# Designing an antibody against an NlpC/P60 family protein

The target was an NlpC/P60 family protein from Veillonellaceae.

Target sequence: MRGVTKLLGTPFETMKCWQLVREVYKANGRILPDYPDIVIKGDKAYMEGQEPLRRINEPVEGCICAYALHSDEIDHVGIYLGENKIFHSKIGTGACIEKFSRYLPRLKGMYI

Starting antibody Fv, numbered sequentially along each chain: VH: QVQLEQSGAEVKKPGSSVKVSCKASGPSFSMLYTSWVRQAPGQGLEWMGRILALFDIKNYAQKFQGRVTFTADKSTATSYMELRSLKSEDTAVYYCARKRGLGSGYYMAVWGLGTTVTVSS VL: DIVMTQSPLSLPVIPGEPASISCRSSQSLLDDFGTNLLDWYLQKPGQSPQLLIYLASKRASGVPDRFSGSGSGTDFTLTISRVEAEDVGVYYCLQSYNDEIFTFGGGTKLEIK

Predicted starting complex, target first:
């Protein structure tokens, strides 16, 4: 995934979780809409004027991972980088890479 | 629906090994931890450890470290627990368990029926 | 290892009356996200364990609403508002706060008087 290294360490206040995903997708040739222009229904994430993202059953590099960190509702996102790595923006640390498996108990879905 | 099918009962001599299988039905086998739990006659539940097939991540309770090995086969959606150097104290029912799907927590929503292992001289 | 202590060891109850089971942990089970990583299981006579409550207070699918979980940190309670004959068995708490090593409580046997 292009653009990850340049974004490492970006403060959370500057770039929150969805904005970080948008910047990485932009660096890889795809413009994602801002929240709340994304509608999740069934196994797809719909975006105006674009093909929907599909829910997948195993992670692939570049897929968007959706998490429920503080409740049962999705409230966080990141990008799977392969090799048990998740790229996401979190309070305090900002943009960082952590083990994907650490967040598995919070994972609600994966989309590509 | 997710179901866990365990291998049949075993009678073993002290000093030998046993390998119990746990076949999962349904999708996403590799993404969900399989836990192993045992219960000796008249005793409580004892967590032995778990395996995540996707990255071959294994965690063993300290009591079993060095005597137990977990493995998984993605192609058959089957997890295995091998316990070596069996003692009479290892006589127990051995359960596998896991979550139904993605979601918060590590809770064990789906359980196998258990595999009775009897270790007798 | 995190030690889980249940009380009482045995709990005889009259059908229709409430019951409460206590579980205490040797350290806080509250994670960085504000979630208590404590589950409750029931093992009915001759059966595999079944999940009742996860994350301290959430009922598993198909579990009657007479079962509820409460507590935070180190002290947790499972409550049955009106005990029924089918509720007999051994109740276990489990901590999953330590993401490498889980531990069960010693169990509480619920019996009908």
């Amino acid at each position: 995934m292009r653009g990850v290294t340049k974004l490492l360490g970006t403060p959370f206040e500057t770039m929150k979780c969805w904005q970080l995903v948008r910047e990485v997708y932009k660096a890889n040739g795809r413009i994602l809409p801002d929240y709340p222009d994304i509608v999740i229904k069934g196994d797809k994430a719909y975006m105006e004027g674009q093909e929907p993202l599909r829910r997948i059953n195993e992670p692939v590099e570049g897929c968007i991972c959706a998490y429920a960190l503080h409740s049962d509702e999705i409230d966080h996102v990141g990008i799977y980088l392969g090799e048990n790595k998740i790229f996401h923006s979190k309070i305090g640390t900002g943009a960082c890479i952590e083990k994907f498996s650490r967040y598995l108990p919070r994972l609600k879905g994966m989309y590509i | 629906q997710v179901q866990l099918e365990q291998s049949g009962a075993e009678v073993k001599k002290p000093g030998s090994s046993v390998k119990v299988s746990c076949k999962a039905s349904g999708p996403s086998f590799s993404m969900l931890y399989t836990s192993w739990v045992r219960q000796a006659p008249g005793q409580g539940l004892e967590w032995m450890g778990r395996i995540l097939a996707l990255f071959d991540i294994k965690n063993y309770a300290q009591k079993f470290q060095g005597r137990v090995t977990f493995t998984a086969d993605k192609s058959t959606a089957t997890s295995y627990m091998e316990l070596r150097s069996l003692k009479s104290e290892d006589t127990a029912v051995y359960y596998c368990a896991r979550k139904r799907g993605l979601g918060s927590g590590y809770y064990m929503a789906v359980w196998g029926l258990g595999t009775t292992v009897t270790v007798s001289s | 290892d995190i030690v889980m202590t249940q009380s009482p060891l045995s709990l005889p109850v009259i059908p229709g009356e409430p019951a409460s089971i206590s579980c205490r942990s040797s350290q806080s089970l509250l994670d960085d996200f504000g979630t208590n990583l404590l589950d409750w299981y029931l093992q009915k006579p001759g059966q595999s364990p079944q999940l009742l409550i996860y994350l301290a207070s959430k009922r598993a699918s198909g579990v009657p609403d007479r079962f509820s979980g409460s507590g935070s940190g180190t002290d947790f309670t499972l409550t049955i508002s009106r005990v029924e004959a089918e509720d007999v068995g051994v109740y276990y708490c489990l901590q999953s706060y330590n993401d490498e090593i889980f531990t069960f409580g010693g169990g509480t046997k619920l019996e009908i008087k």

All structures and outcomes here were computed predictions of the binding interface, and none was measured.

## 1. Heavy-chain G105A, light-chain D31V and F33L

The first step combined heavy-chain G105A with light-chain D31V and F33L, and the modelled interface deteriorated sharply. In the starting design, heavy-chain G105 shared a backbone hydrogen bond with target P105, and light-chain D31 formed a salt bridge with target R106. Light-chain F33 lay against target L69, H70 and R106, its backbone bonded to H70.

The variant could not be placed reliably. Losing a charge and an aromatic ring together may have been costly, but no single mutation could be blamed. The starting design remained the running best.

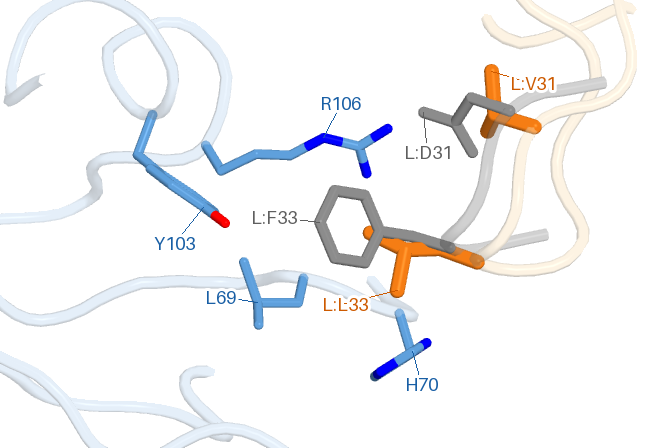
Light-chain F33L and D31V are laid onto the earlier pose, with old side chains gray, new ones orange, and target L69, H70, Y103 and R106 blue. Throughout, dashed lines are the polar contacts of just the one model drawn; the discussion ignores those that don't recur across predictions.

## 2. Heavy-chain Y106R, light-chain Y54R

With heavy-chain Y106R and light-chain Y54R, the modelled interaction got stronger. The heavy-chain arginine rested on target P105, as the tyrosine had. Light-chain Y54, a framework residue, had made no consistent contact, whereas the arginine formed a salt bridge with target D72.

Light-chain F33 also picked up target Y103, while heavy-chain S104 lost its backbone bond to target P105. The new charge pair was the likeliest benefit, and both mutations entered the running best.

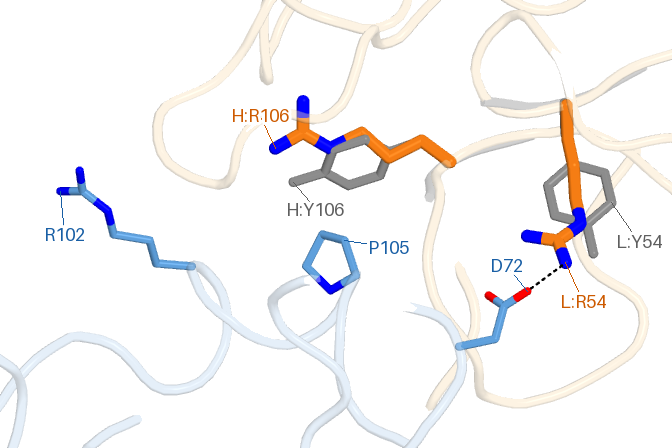
Heavy-chain Y106R and light-chain Y54R are shown with target D72, R102 and P105.

## 3. Heavy-chain G103S and S104Y

Next came heavy-chain G103S and S104Y, in CDR-H3, and the modelled interaction got much weaker. G103 had shared a backbone hydrogen bond with target L107, but serine only grazed target P105 and L107. S104 had bonded to the backbone of target A68, whereas tyrosine leaned on target R106. The added packing apparently did not repay the lost hydrogen bonds, and neither mutation was kept.

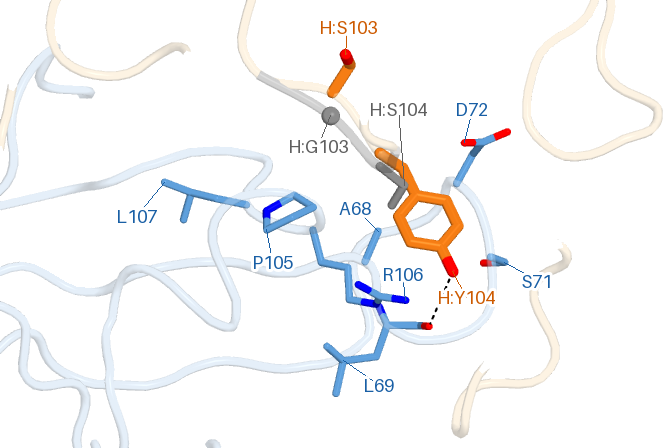
Heavy-chain S104Y and G103S appear with target A68, L69, S71, D72 and P105 to L107.

## 4. Heavy-chain S30D and L102I

Heavy-chain S30D and L102I together brought a steep deterioration of the modelled interface. S30 had hydrogen-bonded to target E58, and L102 had nestled against target L107 and K108. No dependable pose emerged for the variant. An aspartate beside a glutamate might have been repelled, and isoleucine, which branches nearer the backbone, might have suited the loop poorly. The running best stood.

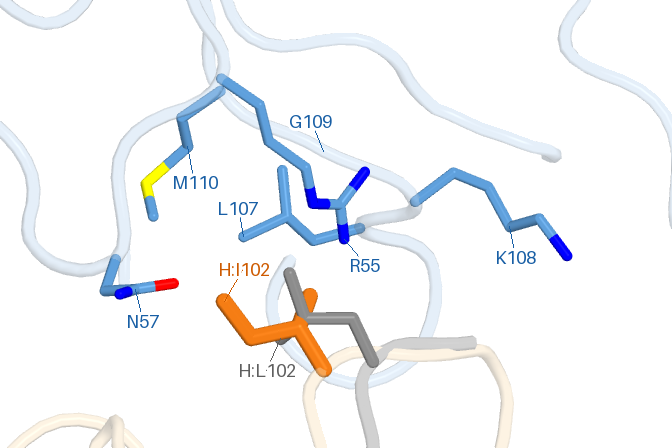
Heavy-chain L102I is shown near target R55, N57 and L107 to M110.

## 5. Heavy-chain R106Y, light-chain T35V

Heavy-chain R106Y and light-chain T35V left the modelled interface essentially unchanged. The restored tyrosine sat on target P105, just as arginine had. Valine, lacking threonine's hydroxyl, traded a hydrogen bond with target R106 for packing against target H70, and light-chain F33 lost touch with target Y103.

This hinted that light-chain R54 had supplied the gain in step 2, although T35V clouded the comparison. The variant was not carried forward.

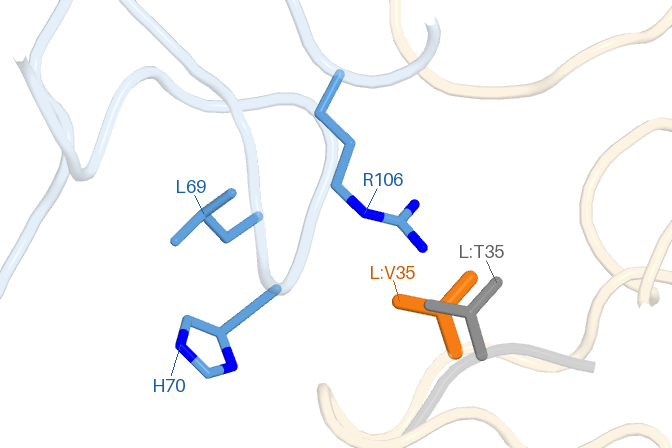
Light-chain T35V appears beside target L69, H70 and R106.

## 6. Heavy-chain L102Q and S104G, light-chain F33D

When heavy-chain L102Q and S104G were combined with light-chain F33D, the modelled interaction weakened greatly. The leucine had packed against target L107 and K108, the serine had bonded to the backbone of target A68, and the phenylalanine had covered target L69, H70, Y103 and R106.

The variant's pose was too uncertain to show new contacts. Polar groups plausibly made poor substitutes for the hydrophobic side chains, and all three mutations were dropped.

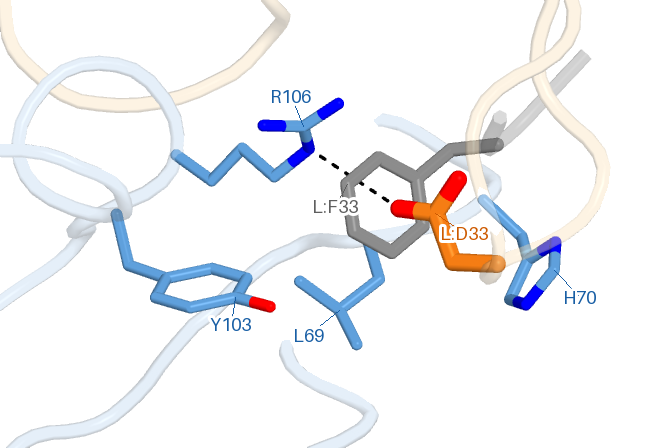
Light-chain F33D is drawn with target L69, H70, Y103 and R106.

## 7. Heavy-chain L52E and S104Q

This step introduced heavy-chain L52E and S104Q, and the modelled interface deteriorated badly. Glutamine kept serine's bond to the backbone of target A68 and added bonds to the backbones of target S71 and P105. In CDR-H2, however, glutamate scarcely reached target L104, a helix residue on which L52 had rested.

Heavy-chain L54 gained contact with target E58, but heavy-chain M31 left target P59 and F100, and light-chain F33 lost its bond to target H70. Lost hydrophobic packing seemed to outweigh the extra hydrogen bonds. The running best did not change.

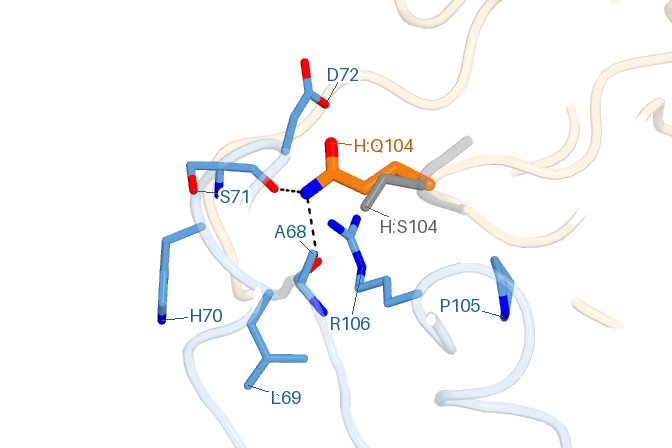
Heavy-chain S104Q is shown with target A68 to D72, P105 and R106.

## 8. Heavy-chain L52P and L102I

Pairing heavy-chain L52P with L102I made the modelled interaction far weaker. Proline gave up the contact with target L104, while isoleucine still met target L107 and K108. Farther away, heavy-chain S104 lost its bond to target A68, and light-chain F33 and R54 lost their bond to target H70 and salt bridge to target D72, respectively. Such scattered losses suggested that the antibody sat differently, and the pair was discarded.

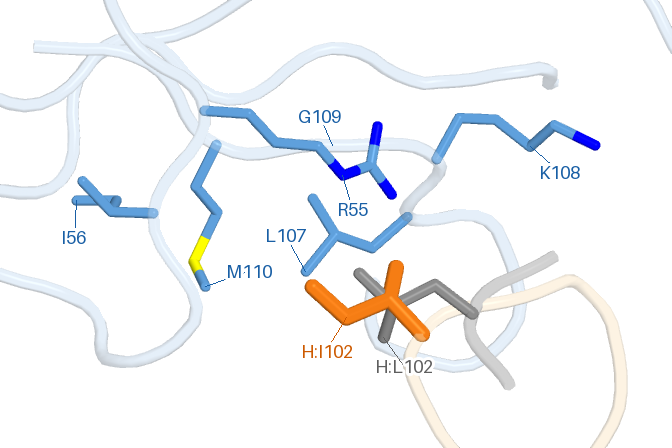
Heavy-chain L102I appears with target R55, I56 and L107 to M110.

## 9. Heavy-chain S28N and L54Y

The mutations here were heavy-chain S28N and L54Y, and the modelled interface improved. S28 had made no lasting contact, and asparagine merely brushed target N57. L54 had touched target P59, whereas tyrosine spread across E58 and P59 and hydrogen-bonded to the P59 backbone.

A ring with a polar tip seemed well suited to this target loop, and probably explained more than the asparagine did. Although heavy-chain M31 lost contact with target M110, this variant became the running best.

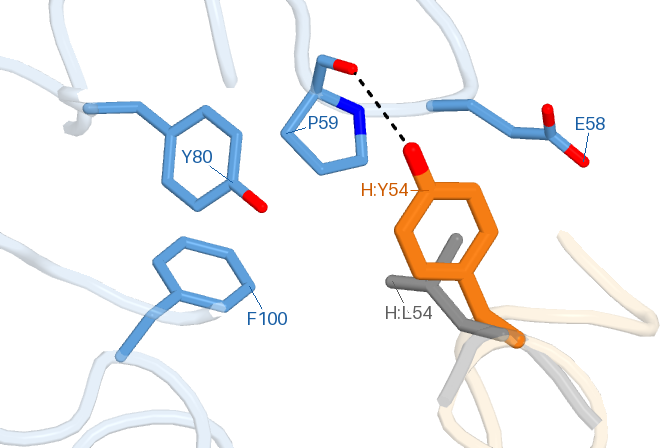
Heavy-chain L54Y is shown against target E58, P59, Y80 and F100.

## 10. Heavy-chain I57Q and L102I

After heavy-chain I57Q and L102I, the modelled interaction was much weaker. I57 had hardly touched target S101, and glutamine formed a hydrogen bond with it. Isoleucine at 102 kept the packing on target L107 and K108.

Yet the links to target A68, H70 and D72 that had vanished in step 8 vanished again. Suspicion therefore fell on the shared L102I, though it was never tested alone. Neither mutation was retained.

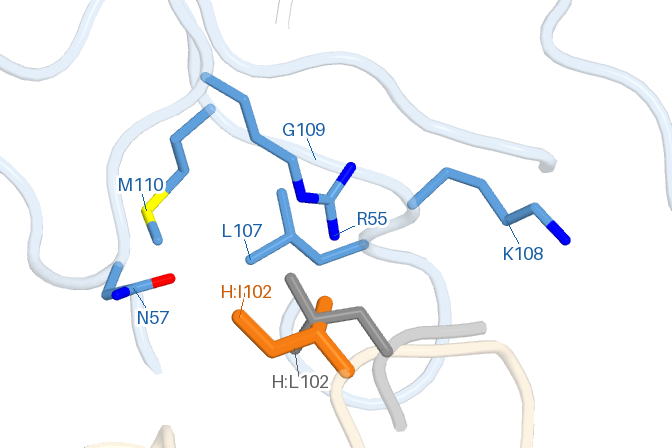
Heavy-chain L102I is drawn beside target R55, N57 and L107 to M110.

## 11. Heavy-chain Y54W, light-chain F33W

Two tryptophans came next, heavy-chain Y54W and light-chain F33W, and the modelled interface deteriorated. The light-chain tryptophan reproduced phenylalanine's contacts. The heavy-chain one still covered target E58 and P59 but lost the bond to the P59 backbone. Target E58 also lost its packing with heavy-chain M31 and its salt bridge with heavy-chain K74. The larger ring may have disturbed this patch, and the running best stayed in place.

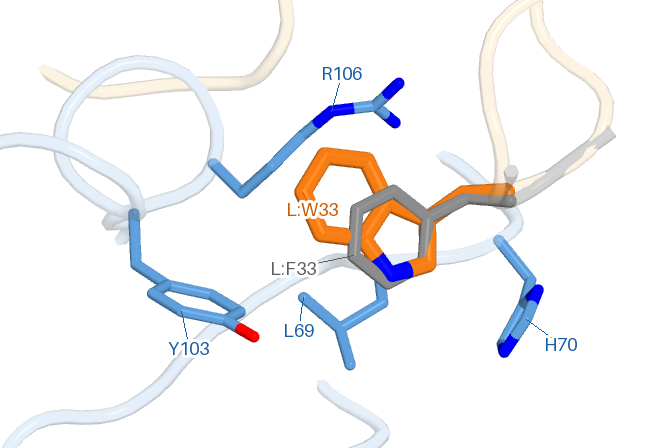
Light-chain F33W appears with target L69, H70, Y103 and R106.

## 12. Heavy-chain I57Q, L102I and G105F

Heavy-chain I57Q and L102I returned with G105F, and the modelled interaction got weaker. Q57 again bonded to target S101. I102 kept target L107, left K108 and bonded through its backbone to target R55. F105 lost glycine's backbone bond to target P105 and found no stable partner.

Heavy-chain M31 and Y33 gained contacts around target S101, L104 and P105, while hydrogen bonds to target E58 and P59 disappeared. The setback was smaller than in step 10, so G105F appeared to soften it, perhaps by reshaping the loop. None of the three was kept.

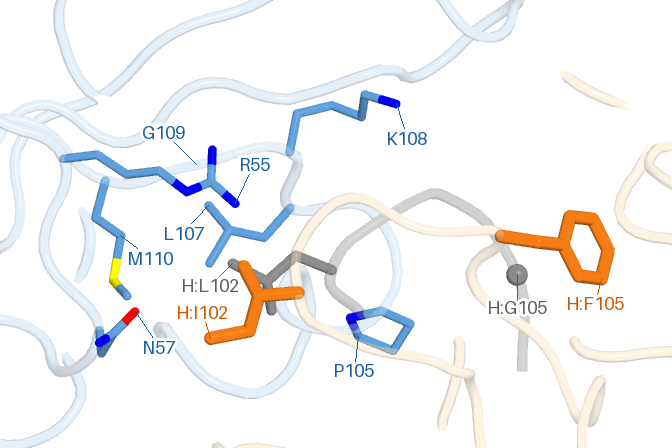
Heavy-chain L102I and G105F are shown with target R55, N57, P105 and L107 to M110.

## 13. Heavy-chain G103R, R106Y and Y107D

With heavy-chain G103R, R106Y and Y107D, the modelled interface improved. The pose shifted. In place of glycine's backbone bond to target L107, R103 formed a salt bridge with target D43, bonded to the backbone of target G42, and used its own backbone to bond to target K108. It also lay against target R55, despite their like charges.

Heavy-chain position 106 moved from target P105 to D72, where tyrosine packed and hydrogen-bonded. D107 settled on target P105, whereas Y107 had had no regular partner. Heavy-chain Y33 and K99 gained bonds to the target backbone, while heavy-chain S30 and Y54 lost theirs to target E58 and P59. Arginine's reach to an acidic loop plausibly helped, but credit belonged to the trio, which joined the running best.

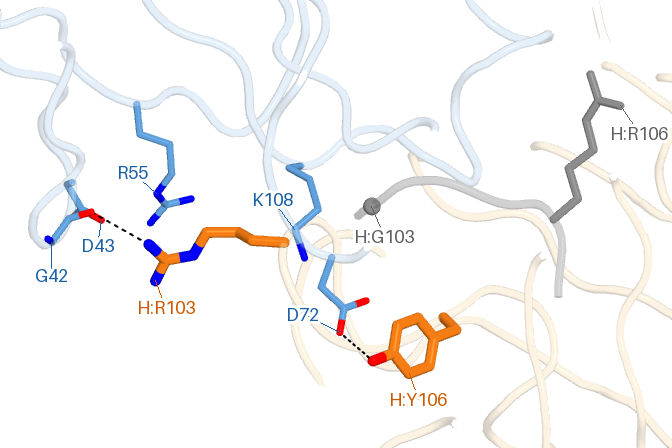
Heavy-chain G103R and R106Y are shown with target G42, D43, R55, D72 and K108, the old binder laid onto the new pose.

## 14. Light-chain L37P and D99E

Light-chain L37P and D99E weakened the modelled interaction severely. Proline, like leucine, only skimmed target R106. D99 in CDR-L3 had formed a salt bridge with target R102, and the longer glutamate paired with target R106 instead, while touching R102 and P105.

Light-chain T35 exchanged its bonds to target L69 and H70 for one to R106, and heavy-chain Y106 stopped packing on target D72. Either the redirected charge or proline's rigid backbone could have unsettled this region. Both mutations were set aside.

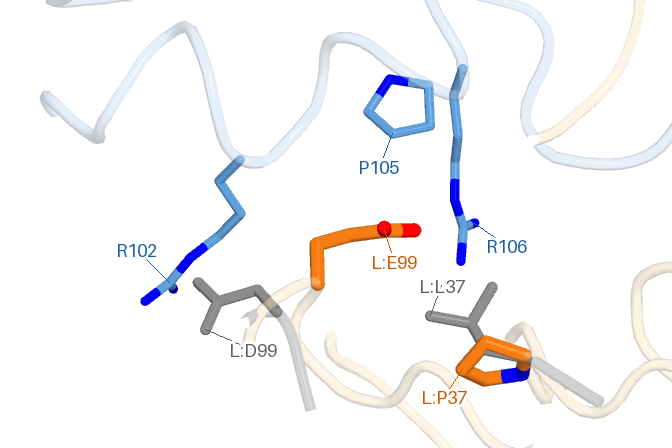
Light-chain D99E and L37P appear with target R102, P105 and R106.

## 15. Heavy-chain M31Y and L102M, light-chain D31N

Heavy-chain M31Y and L102M were tried with light-chain D31N, and the modelled interface deteriorated by a wide margin. M31 had packed on target P59 and F100. Tyrosine kept P59 and bonded to E58 but left F100. Heavy-chain Y54 lost target E58 and P59, and heavy-chain F55 lost target Y80, possibly through crowding.

Methionine at 102 exchanged leucine's contact with target N57 for K108 and M110, keeping L107. Neutral light-chain N31 forfeited the salt bridge with target R106. The running best was unchanged.

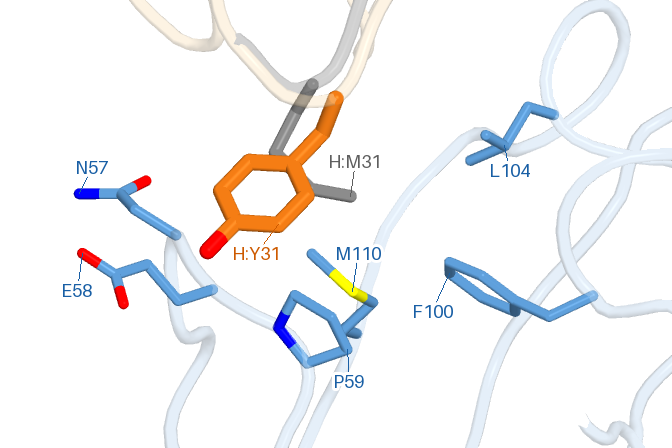
Heavy-chain M31Y is drawn with target N57, E58, P59, F100, L104 and M110.

## The overall best and what the target wanted

The design from step 13 finished best, with a confidently modelled interface and a far stronger predicted interaction than the start. It carried heavy-chain S28N, L54Y, G103R and Y107D and light-chain Y54R, with heavy-chain 106 back at tyrosine.

Final sequence: VH: QVQLEQSGAEVKKPGSSVKVSCKASGPNFSMLYTSWVRQAPGQGLEWMGRILAYFDIKNYAQKFQGRVTFTADKSTATSYMELRSLKSEDTAVYYCARKRGLRSGYDMAVWGLGTTVTVSS VL: DIVMTQSPLSLPVIPGEPASISCRSSQSLLDDFGTNLLDWYLQKPGQSPQLLIRLASKRASGVPDRFSGSGSGTDFTLTISRVEAEDVGVYYCLQSYNDEIFTFGGGTKLEIK

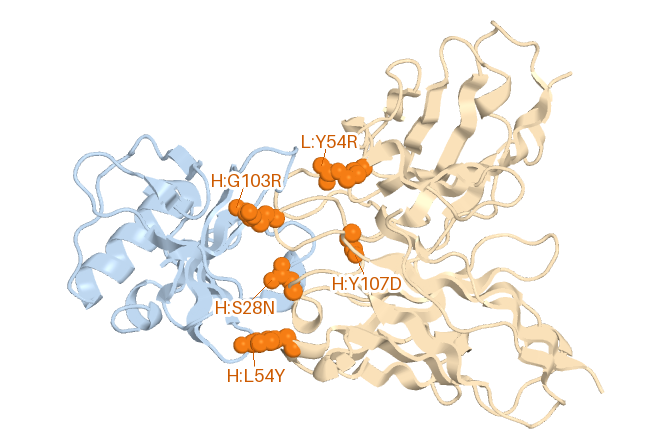
The whole final complex has the target in pale blue, the binder in pale orange, and side chains that differ from the start as orange spheres.

The predictions favored hydrophobic and aromatic cover over the target's helix and nearby loops. Heavy-chain M31, Y54 and F55 shared target P59, Y80 and F100, while heavy-chain L52 and Y33 met target L104 and heavy-chain L102 met target L107. Light-chain F33 covered target L69 and Y103, and light-chain T35 hydrogen-bonded to target L69 and H70.

Around that packing, they favored complementary charges. Heavy-chain R103 faced target D43, and light-chain R54 faced target D72, assisted by heavy-chain Y106. Acidic light-chain D31, D32, D99 and E100 paired with target R106, K90, R102 and K99, respectively.

The predictions disfavored variants that replaced heavy-chain L52 or L102, neutralized light-chain D31, lengthened light-chain D99, or removed the ring at light-chain 33. Since mutations always came in groups, these were cautions about combinations. Across them, a new hydrogen bond tended to count for little when established packing or salt bridges were lost.